# Mutating a minibinder against a Lactobacillus crispatus phage protein

The target is a phage protein from Lactobacillus crispatus.

Target sequence: MTKLKYYEASADNDNFAVVEATSPGQAKYKYIQGDVVPFFEGYDNSDCEFTEVRVRRLKKLDNFEPNDTFNILKTLITQYSWTFSDGFCELDDSSYSDESLRHYLEYGDVDFQED

Starting binder sequence: PKYVIYAVRLFGRPYFFPVKREEGKSSQEVIDEILDYLYETGDPELREAVREERERLEERRARQ

A model of the two together, with the target as the first chain:
Amino acid sequence: MTKLKYYEASADNDNFAVVEATSPGQAKYKYIQGDVVPFFEGYDNSDCEFTEVRVRRLKKLDNFEPNDTFNILKTLITQYSWTFSDGFCELDDSSYSDESLRHYLEYGDVDFQED
Amino acid sequence: PKYVIYAVRLFGRPYFFPVKREEGKSSQEVIDEILDYLYETGDPELREAVREERERLEERRARQ
């Protein structure tokens, strides 16, 4: 029985990613290799040194499958206070609804219906 | 620092770029930077997808 653990990883600046890994060391390695949670394929981090990578446990994501995009995003927004932006509208924990996130994932727009 | 997940659509699916929010930059400016990065580093298929996403965003902007 393998527990799925998640980490926030970064290289001391903006290139944040979410990584599924069994340990902090594996999380740093995966971050540098670009082996990140699907849809979080951000900037190329292959030129980072191992010691420059910072990781932080995201325990509230534990045991989601890595392709469970809806629940991973929902948890980041509603429980870690991340903001989601499509460039026109923002979705944060105060404005969050399941329908808005599902609409974006299906149609490409965050739709608050009344704005 | 507050993180923002910026989303662009390429090949009919979303791609997410978590970034610390920067003062003085709009979300559209950040998305433009992300698209520039993808265009500069991408193969021809990705470059075409970036052009398509820019058109979609421009059309959406014009409707607002």

Every structure and every effect on binding described here is a computational prediction, with no measurement behind it.

## Round 1: F16L and F17Q

Following F16L and F17Q, the target is predicted to be bound less well than by the starting sequence. Both positions lie on the binder's second strand, where F16 rests against target F39, F40, T69, L73 and F84, a largely hydrophobic group. Leucine keeps most of these neighbors but no longer reaches T69. Glutamine at 17 stays beside target Y43 and loses G42. Smaller, nonaromatic side chains may cover this surface less fully, though either mutation could be responsible. The starting sequence remains the parent sequence, the one on which the next mutations are made.

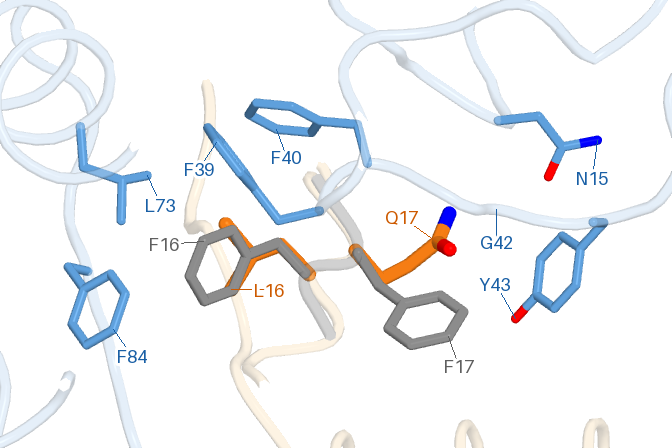
F16L and F17Q near target F39, F40, Y43, L73 and F84, with old side chains in gray, new ones in orange and target residues in blue. These views use one predicted model apiece and draw its polar contacts as dashes; a bond that most other predictions lack is treated as absent in the text.

## Round 2: I5L

I5L against the parent sequence: the predicted advantage in binding goes to the variant. Position 5 sits on the binder's first strand, which pairs with the target's strand through backbone hydrogen bonds to T83 and S85. Leucine preserves that pairing and the contact with target F84, exchanges W82 for F40, and gains a backbone hydrogen bond to Y104. Moving the side chain's branch point may let it settle differently among these aromatic rings. I5L is carried forward.

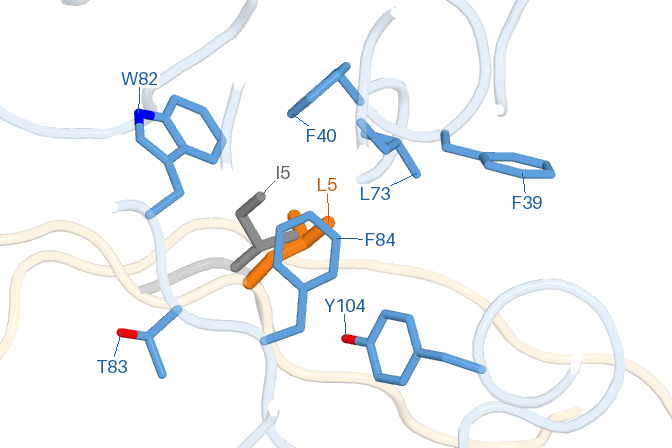
I5L among target F40, W82, F84 and Y104.

## Round 3: F17W and R60F

Together, F17W and R60F are predicted to compromise affinity for the target. On the binder's second helix, R60 forms salt bridges with target D86 and D109. Phenylalanine can still lie against target F88, but has no charge to offer the aspartates. Tryptophan at 17 keeps target G42 and loses Y43. Either loss is a plausible cause, and neither mutation is kept.

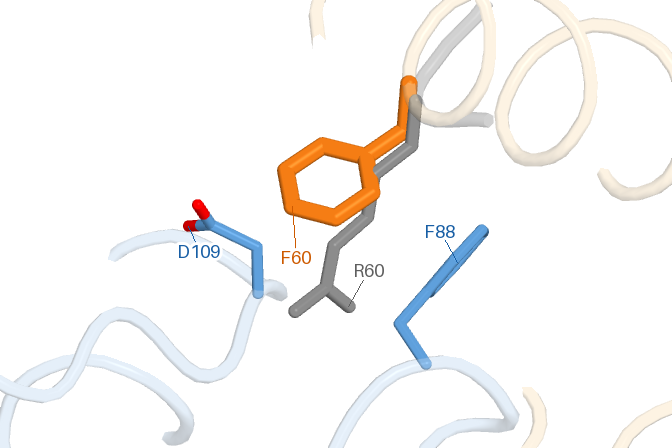
R60F beside target F88 and D109, with the old binder laid onto the new pose.

## Round 4: Y3E

Versus the parent sequence, the Y3E variant is predicted to be the stronger binder. In the parent, this first-strand tyrosine touches only target F16. Glutamate lies against target E8, F16 and W82, and its backbone hydrogen-bonds to T83, while neighboring binder K2 picks up target S81 and T83. Placing one glutamate near another is normally unfavorable, so the better seating of the strand's end presumably outweighs the repulsion. Y3E joins the parent sequence.

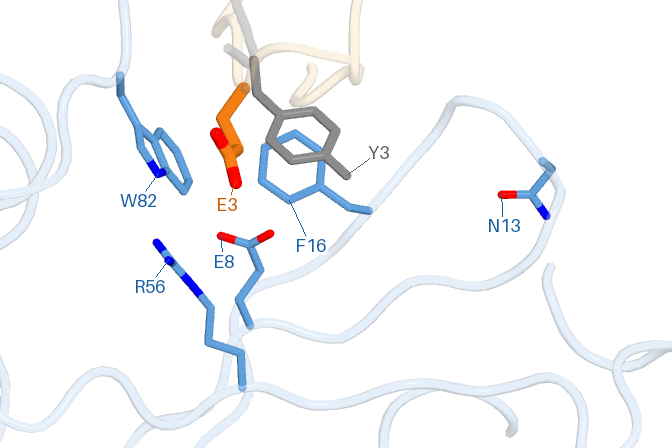
Y3E near target E8, F16, R56 and W82.

## Round 5: E33D and Q64Y

E33D with Q64Y is predicted to be severely detrimental to binding relative to the parent sequence. Shortening E33, on the binder's first helix, removes a close approach to the similarly charged target D14. At the binder's C-terminus, tyrosine touches target F88 just as glutamine does. Neither change looks harmful locally, and the contacts do not readily explain so large a drop, although binder K2 loses its hold on target S81 and T83. Both mutations are discarded.

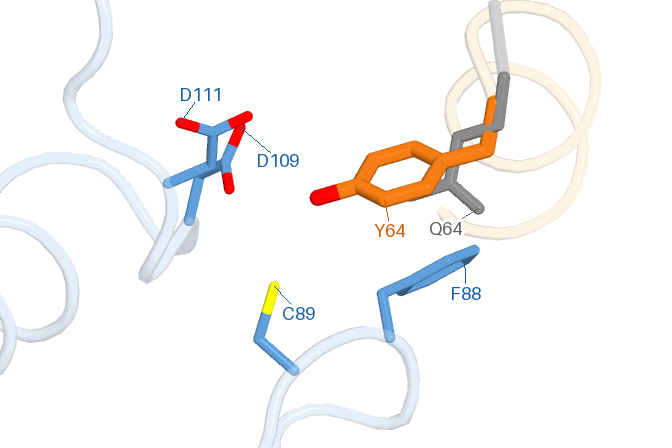
Q64Y near target F88, C89, D109 and D111, with the old binder laid onto the new pose.

## Round 6: P1S and Y15R

The P1S and Y15R variant, set against the parent sequence, is a stronger binder in the prediction. Serine at the binder's N-terminus reaches target S81, whereas proline has no lasting contact. On the second strand, Y15 lies against target E41, and its arginine replacement only grazes G42. Added positive charge may suit this acidic target, but no new salt bridge appears, and the gain cannot be assigned to either mutation. Both are carried forward.

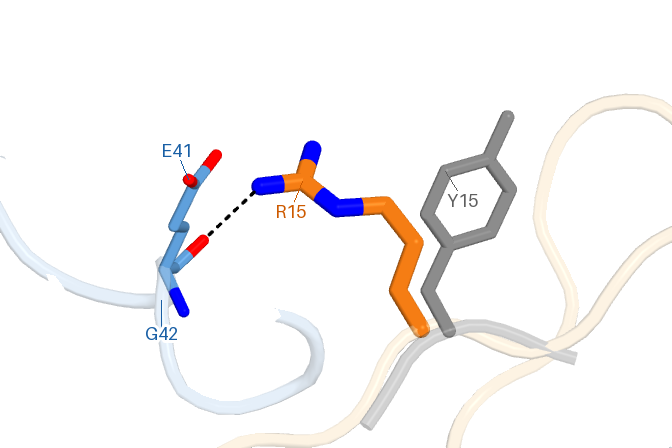
Y15R beside target E41 and G42.

## Round 7: F16H and Q28I

With F16H and Q28I in place, the target is expected to be bound less well than by the parent sequence. Binder F16 now lies against target F39, Y104 and L105, and the smaller, more polar histidine loses L105. On the first helix, Q28 hydrogen-bonds to the backbone of target G87, which an isoleucine side chain cannot do. Each mutation gives something up, and the parent sequence stays.

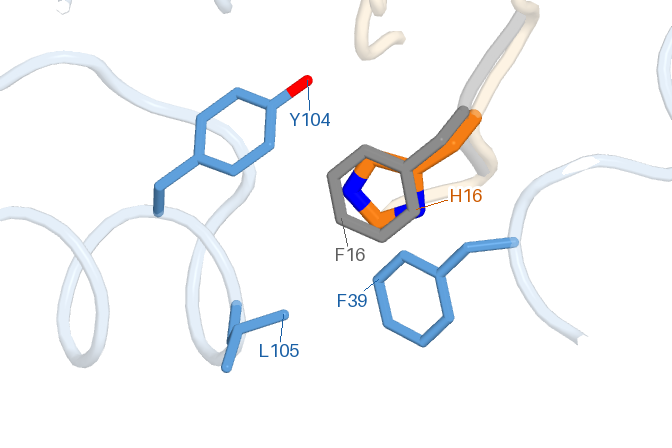
F16H near target F39, Y104 and L105.

## Round 8: L57Y and R61Y

Comparing L57Y plus R61Y with the parent sequence, computed binding favors the parent. Both second-helix positions touch target F88 before and after mutation, so the contacts leave the result unexplained. The tyrosines find no new partners, and their bulk or the loss of a positive charge may count against them. They are not retained.

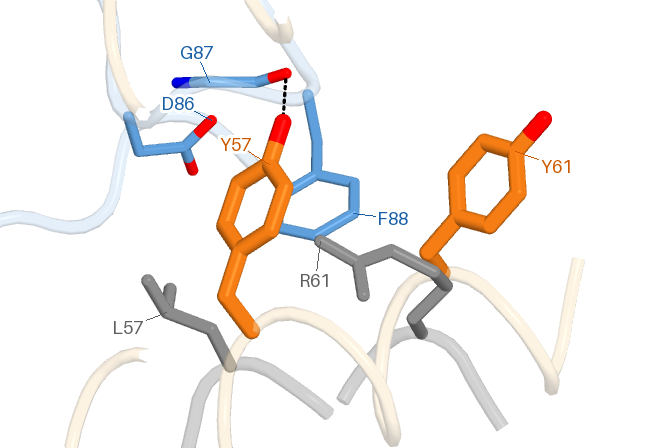
L57Y and R61Y near target D86, G87 and F88.

## Round 9: V19F and R21D

The V19F and R21D mutations lower the predicted affinity. Phenylalanine on the second strand makes fuller contact with target D14, N15 and Y43 than valine does. In the following loop, however, aspartate loses R21's hydrogen bond to target T83 and its salt bridge with E90. Reversing the charge near a glutamate could be costly, as could accommodating the larger ring, since binder L5 and A7 also lose hydrogen bonds to target Y104. The parent sequence is unchanged.

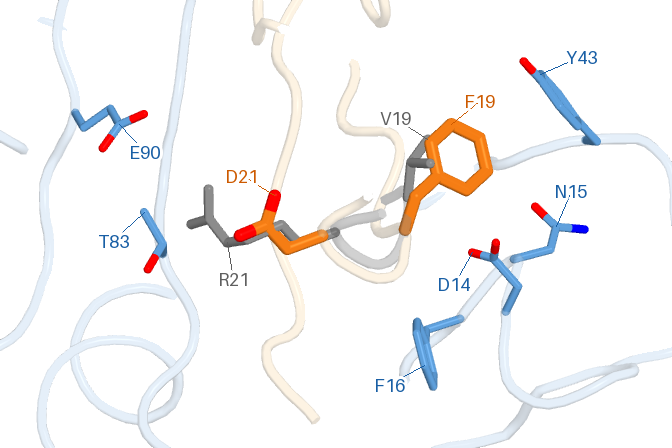
V19F and R21D with target D14, N15, Y43, T83 and E90.

## Round 10: F16R

Next to the parent sequence, the F16R variant is predicted to be by far the weaker binder. Arginine still touches target F39 and L105, and even hydrogen-bonds to the backbone of Y104 and L105, while binder P18 loses target F40. Because this mutation stands alone, the loss belongs to position 16. New hydrogen bonds apparently cannot pay for replacing a nonpolar ring with a charge in hydrophobic surroundings. F16 stays.

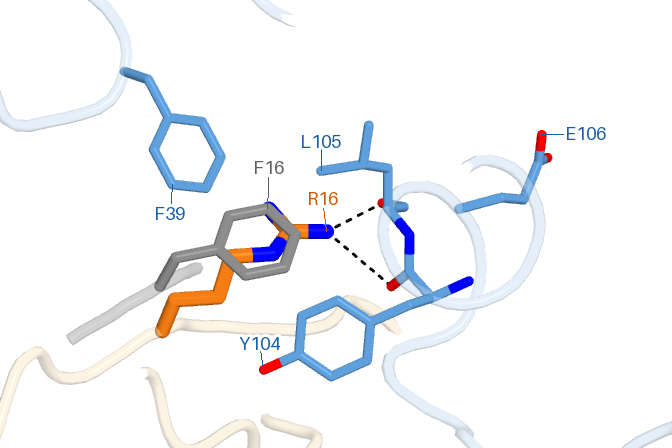
F16R near target F39, Y104, L105 and E106.

## Round 11: F16E and L57E

Relative to the parent sequence, F16E with L57E is expected to be highly detrimental to binding. In the parent, binder F16 meets target F39, Y104 and L105, and binder L57 meets target F88. The variant has no reliably predicted placement on the target, so its contacts cannot be interpreted. Putting negative charges at hydrophobic contact sites on an acidic target is a reasonable explanation, and both mutations are dropped.

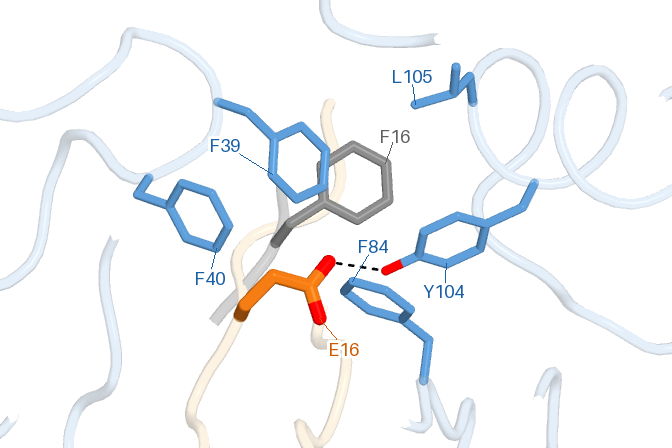
F16E with target F39, F40, F84, Y104 and L105.

## Round 12: E3K and L5I

Set against the parent sequence, the E3K and L5I variant is modelled as a stronger binder. Lysine keeps position 3's contacts with target F16 and W82 but swaps its electrostatic relationships. Glutamate pairs with target R56 and sits near the like charge of E8, while lysine pairs with E8 and sits near the like charge of R56.

L5I restores the original isoleucine, which regains target W82 and gives up the backbone hydrogen bond to Y104. Since leucine wins in round 2, either lysine supplies this gain or the preference at position 5 depends on its neighbors. Both mutations are carried forward.

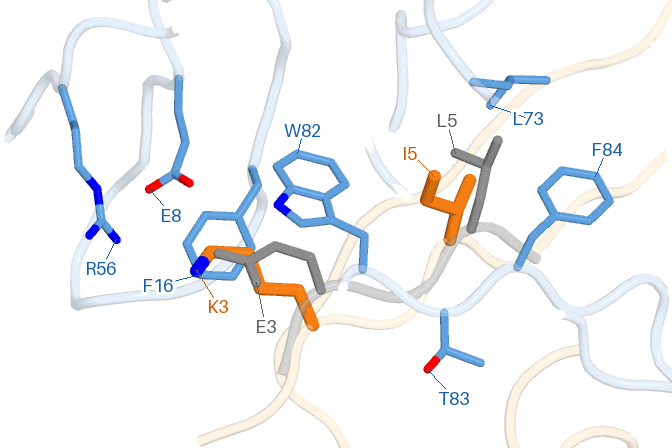
E3K and L5I near target E8, F16, R56, W82 and F84.

## Round 13: R21Q

Following R21Q, the target is predicted to be bound about as well as by the parent sequence. Glutamine loses the salt bridge with target E90 and makes no lasting contact in its place. This loop interaction therefore seems dispensable, perhaps because water competes well for the charges. It also suggests that round 9's loss involves more than removing that bridge. The parent sequence keeps R21.

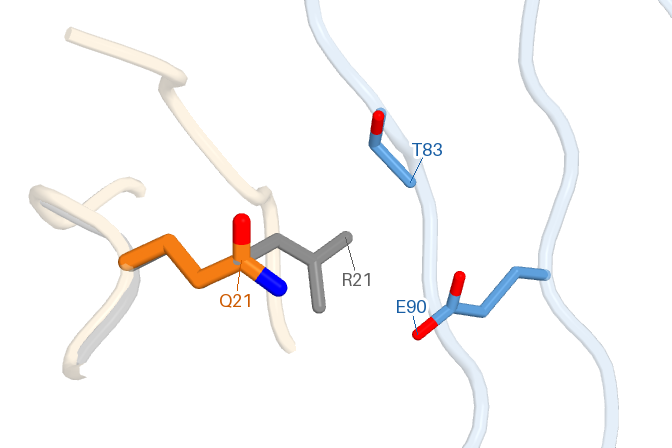
R21Q near target T83 and E90.

## Round 14: Y6T and V8M

Y6T and V8M versus the parent sequence: the parent has a large predicted advantage in binding. On the first strand, Y6 lies against target S85, which threonine scarcely reaches. V8 only brushes target Y104, and methionine has no stable contact. These local losses look modest, but binder R13 and P14 also come away from target F39. The mutations may disturb how the binder supports its strands, and neither is adopted.

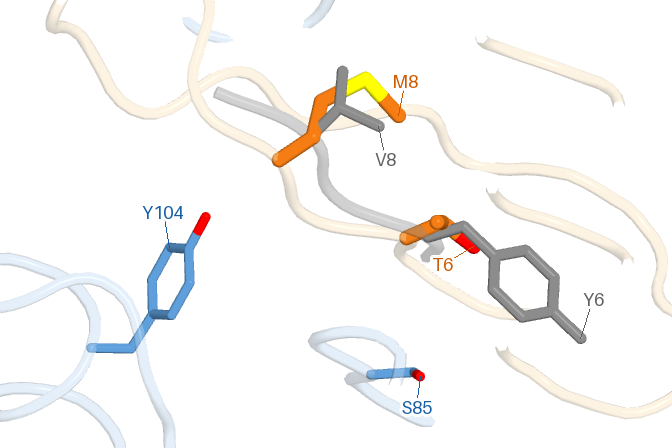
Y6T and V8M near target S85 and Y104.

## Round 15: F16D

The F16D mutation sharply compromises predicted affinity. In the current parent, binder F16 nestles among target F39, F40, T69, L73 and F84, with backbone hydrogen bonds to F39 and G42. Aspartate retains only a contact with F39. Short and charged, it is poorly suited to filling this site. Alongside F16R, it shows that either sign of charge fares badly here, so F16 remains.

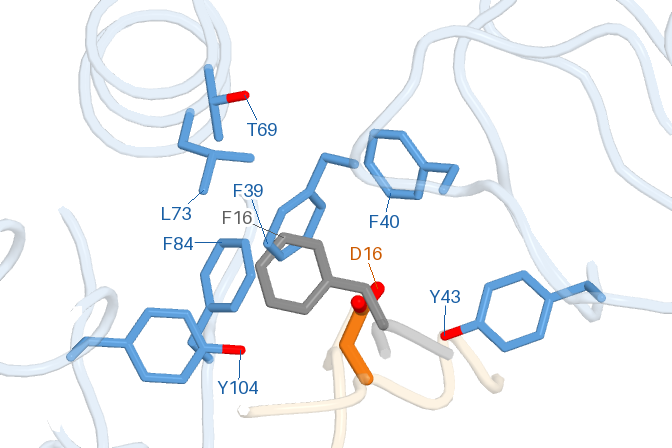
F16D with target F39, F40, T69, L73 and F84.

## Round 16: S27T

Compared with the parent sequence, S27T is predicted to be about an equally good binder. On the first helix, S27 hydrogen-bonds to target S85 and E90. Threonine loses those bonds despite having a hydroxyl of its own, but stays against G87. The bonds appear to add little net benefit, and the parent sequence keeps serine.

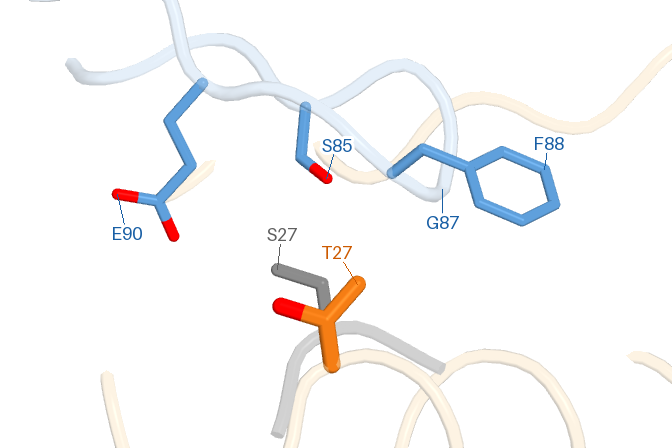
S27T near target S85, G87 and E90.

## Round 17: V8I and R60Y

V8I with R60Y is likely, by the prediction, to be very detrimental to binding relative to the parent sequence. Binder R60 bridges to target D86, D109 and D111, whereas tyrosine keeps only the contact with F88. Isoleucine at 8 loses valine's light touch on target Y104. The missing salt bridges are an obvious suspect, but round 14 also changes V8 and falls steeply, so position 8 may share the blame. Neither mutation is kept.

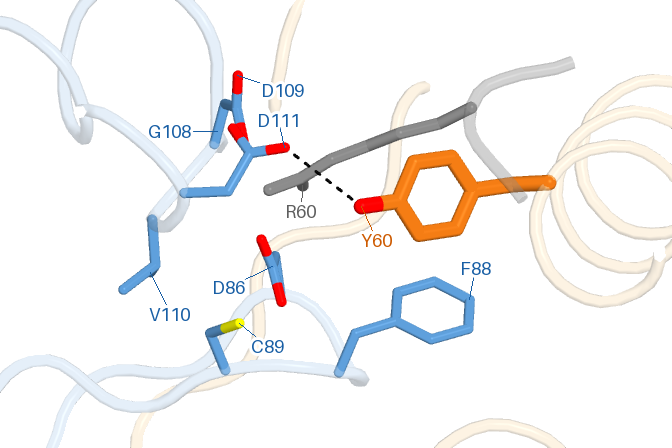
R60Y near target D86, F88, D109 and D111.

## Round 18: F17Y and R56Q

The F17Y and R56Q variant, measured against the parent sequence only by prediction, is a weaker binder. Tyrosine at 17 keeps target G42 but trades Y43 for E41. On the second helix, glutamine loses binder R56's salt bridge with target D109 and its hydrogen bond to the backbone of G108. Binder R63 also lets go of D109. A looser grip on this acidic loop may contribute, though the two effects cannot be separated. The parent sequence stays.

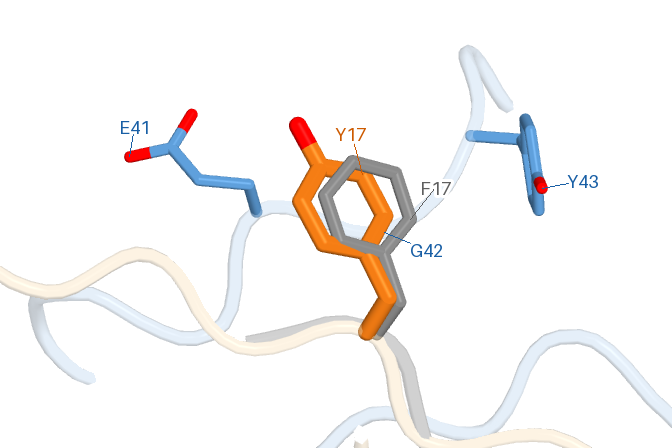
F17Y beside target E41, G42 and Y43.

## Round 19: F16H and R60M

After F16H and R60M, the target is expected to be bound far less well than by the parent sequence. Histidine gains a hydrogen bond to target Y104 but loses F40, T69, L73 and F84. Methionine keeps target F88 while forfeiting arginine's salt bridges. The hydrophobic and electrostatic contacts probably both suffer, and the mutations are discarded.

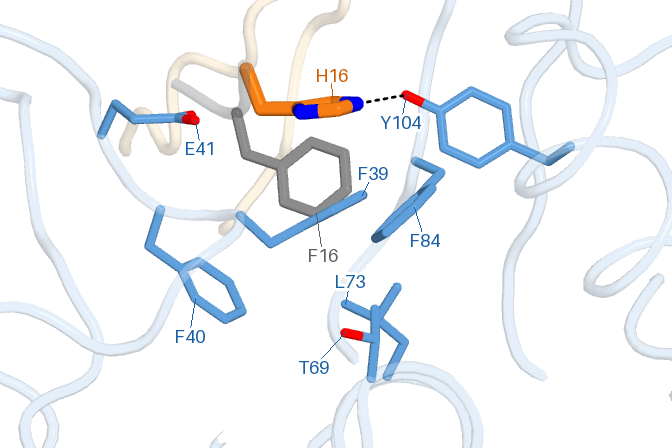
F16H near target F39, F40, L73, F84 and Y104.

## The resulting design

The best design overall comes from round 12 and differs from the start by P1S, Y3K and Y15R, with position 5 back at isoleucine. It is predicted to bind far better than the starting sequence, with a confidently modelled interface.

Final binder sequence: SKKVIYAVRLFGRPRFFPVKREEGKSSQEVIDEILDYLYETGDPELREAVREERERLEERRARQ

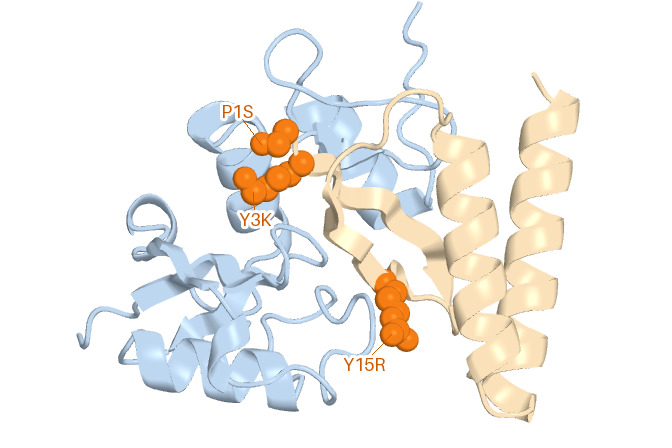
The whole final complex, with the target in pale blue, the binder in pale orange and side chains that differ from the start as orange spheres.

## What this target wants from a binder

The predictions favor a first strand that pairs with target T83 and S85 through binder positions 3, 5 and 7. Position 5 suits a branched hydrophobic side chain, isoleucine or leucine, against target F84. Position 3 does well with a long charged residue between target E8 and R56, with lysine in the best design. Y6 and V8 are best preserved, though they are never tested alone.

The clearest preference is for phenylalanine at binder position 16, among target F39, F40, L73 and F84. Every variant replacing it is predicted to bind less well, and charged replacements are especially poor. The predictions also favor keeping F17 against target G42 and Y43, though that evidence comes from paired mutations.

On the second helix, they favor arginines at 56 and 60 facing the target's acidic loop around D109, with L57 and R61 against target F88. This evidence is also from pairs, but it argues against trading those charges for neutral or aromatic side chains. S1 and R15 are favored together, while R21 and S27 tolerate the mild substitutions tried. Above all, the predictions advise against putting charge into the hydrophobic site at position 16, even when it brings new hydrogen bonds.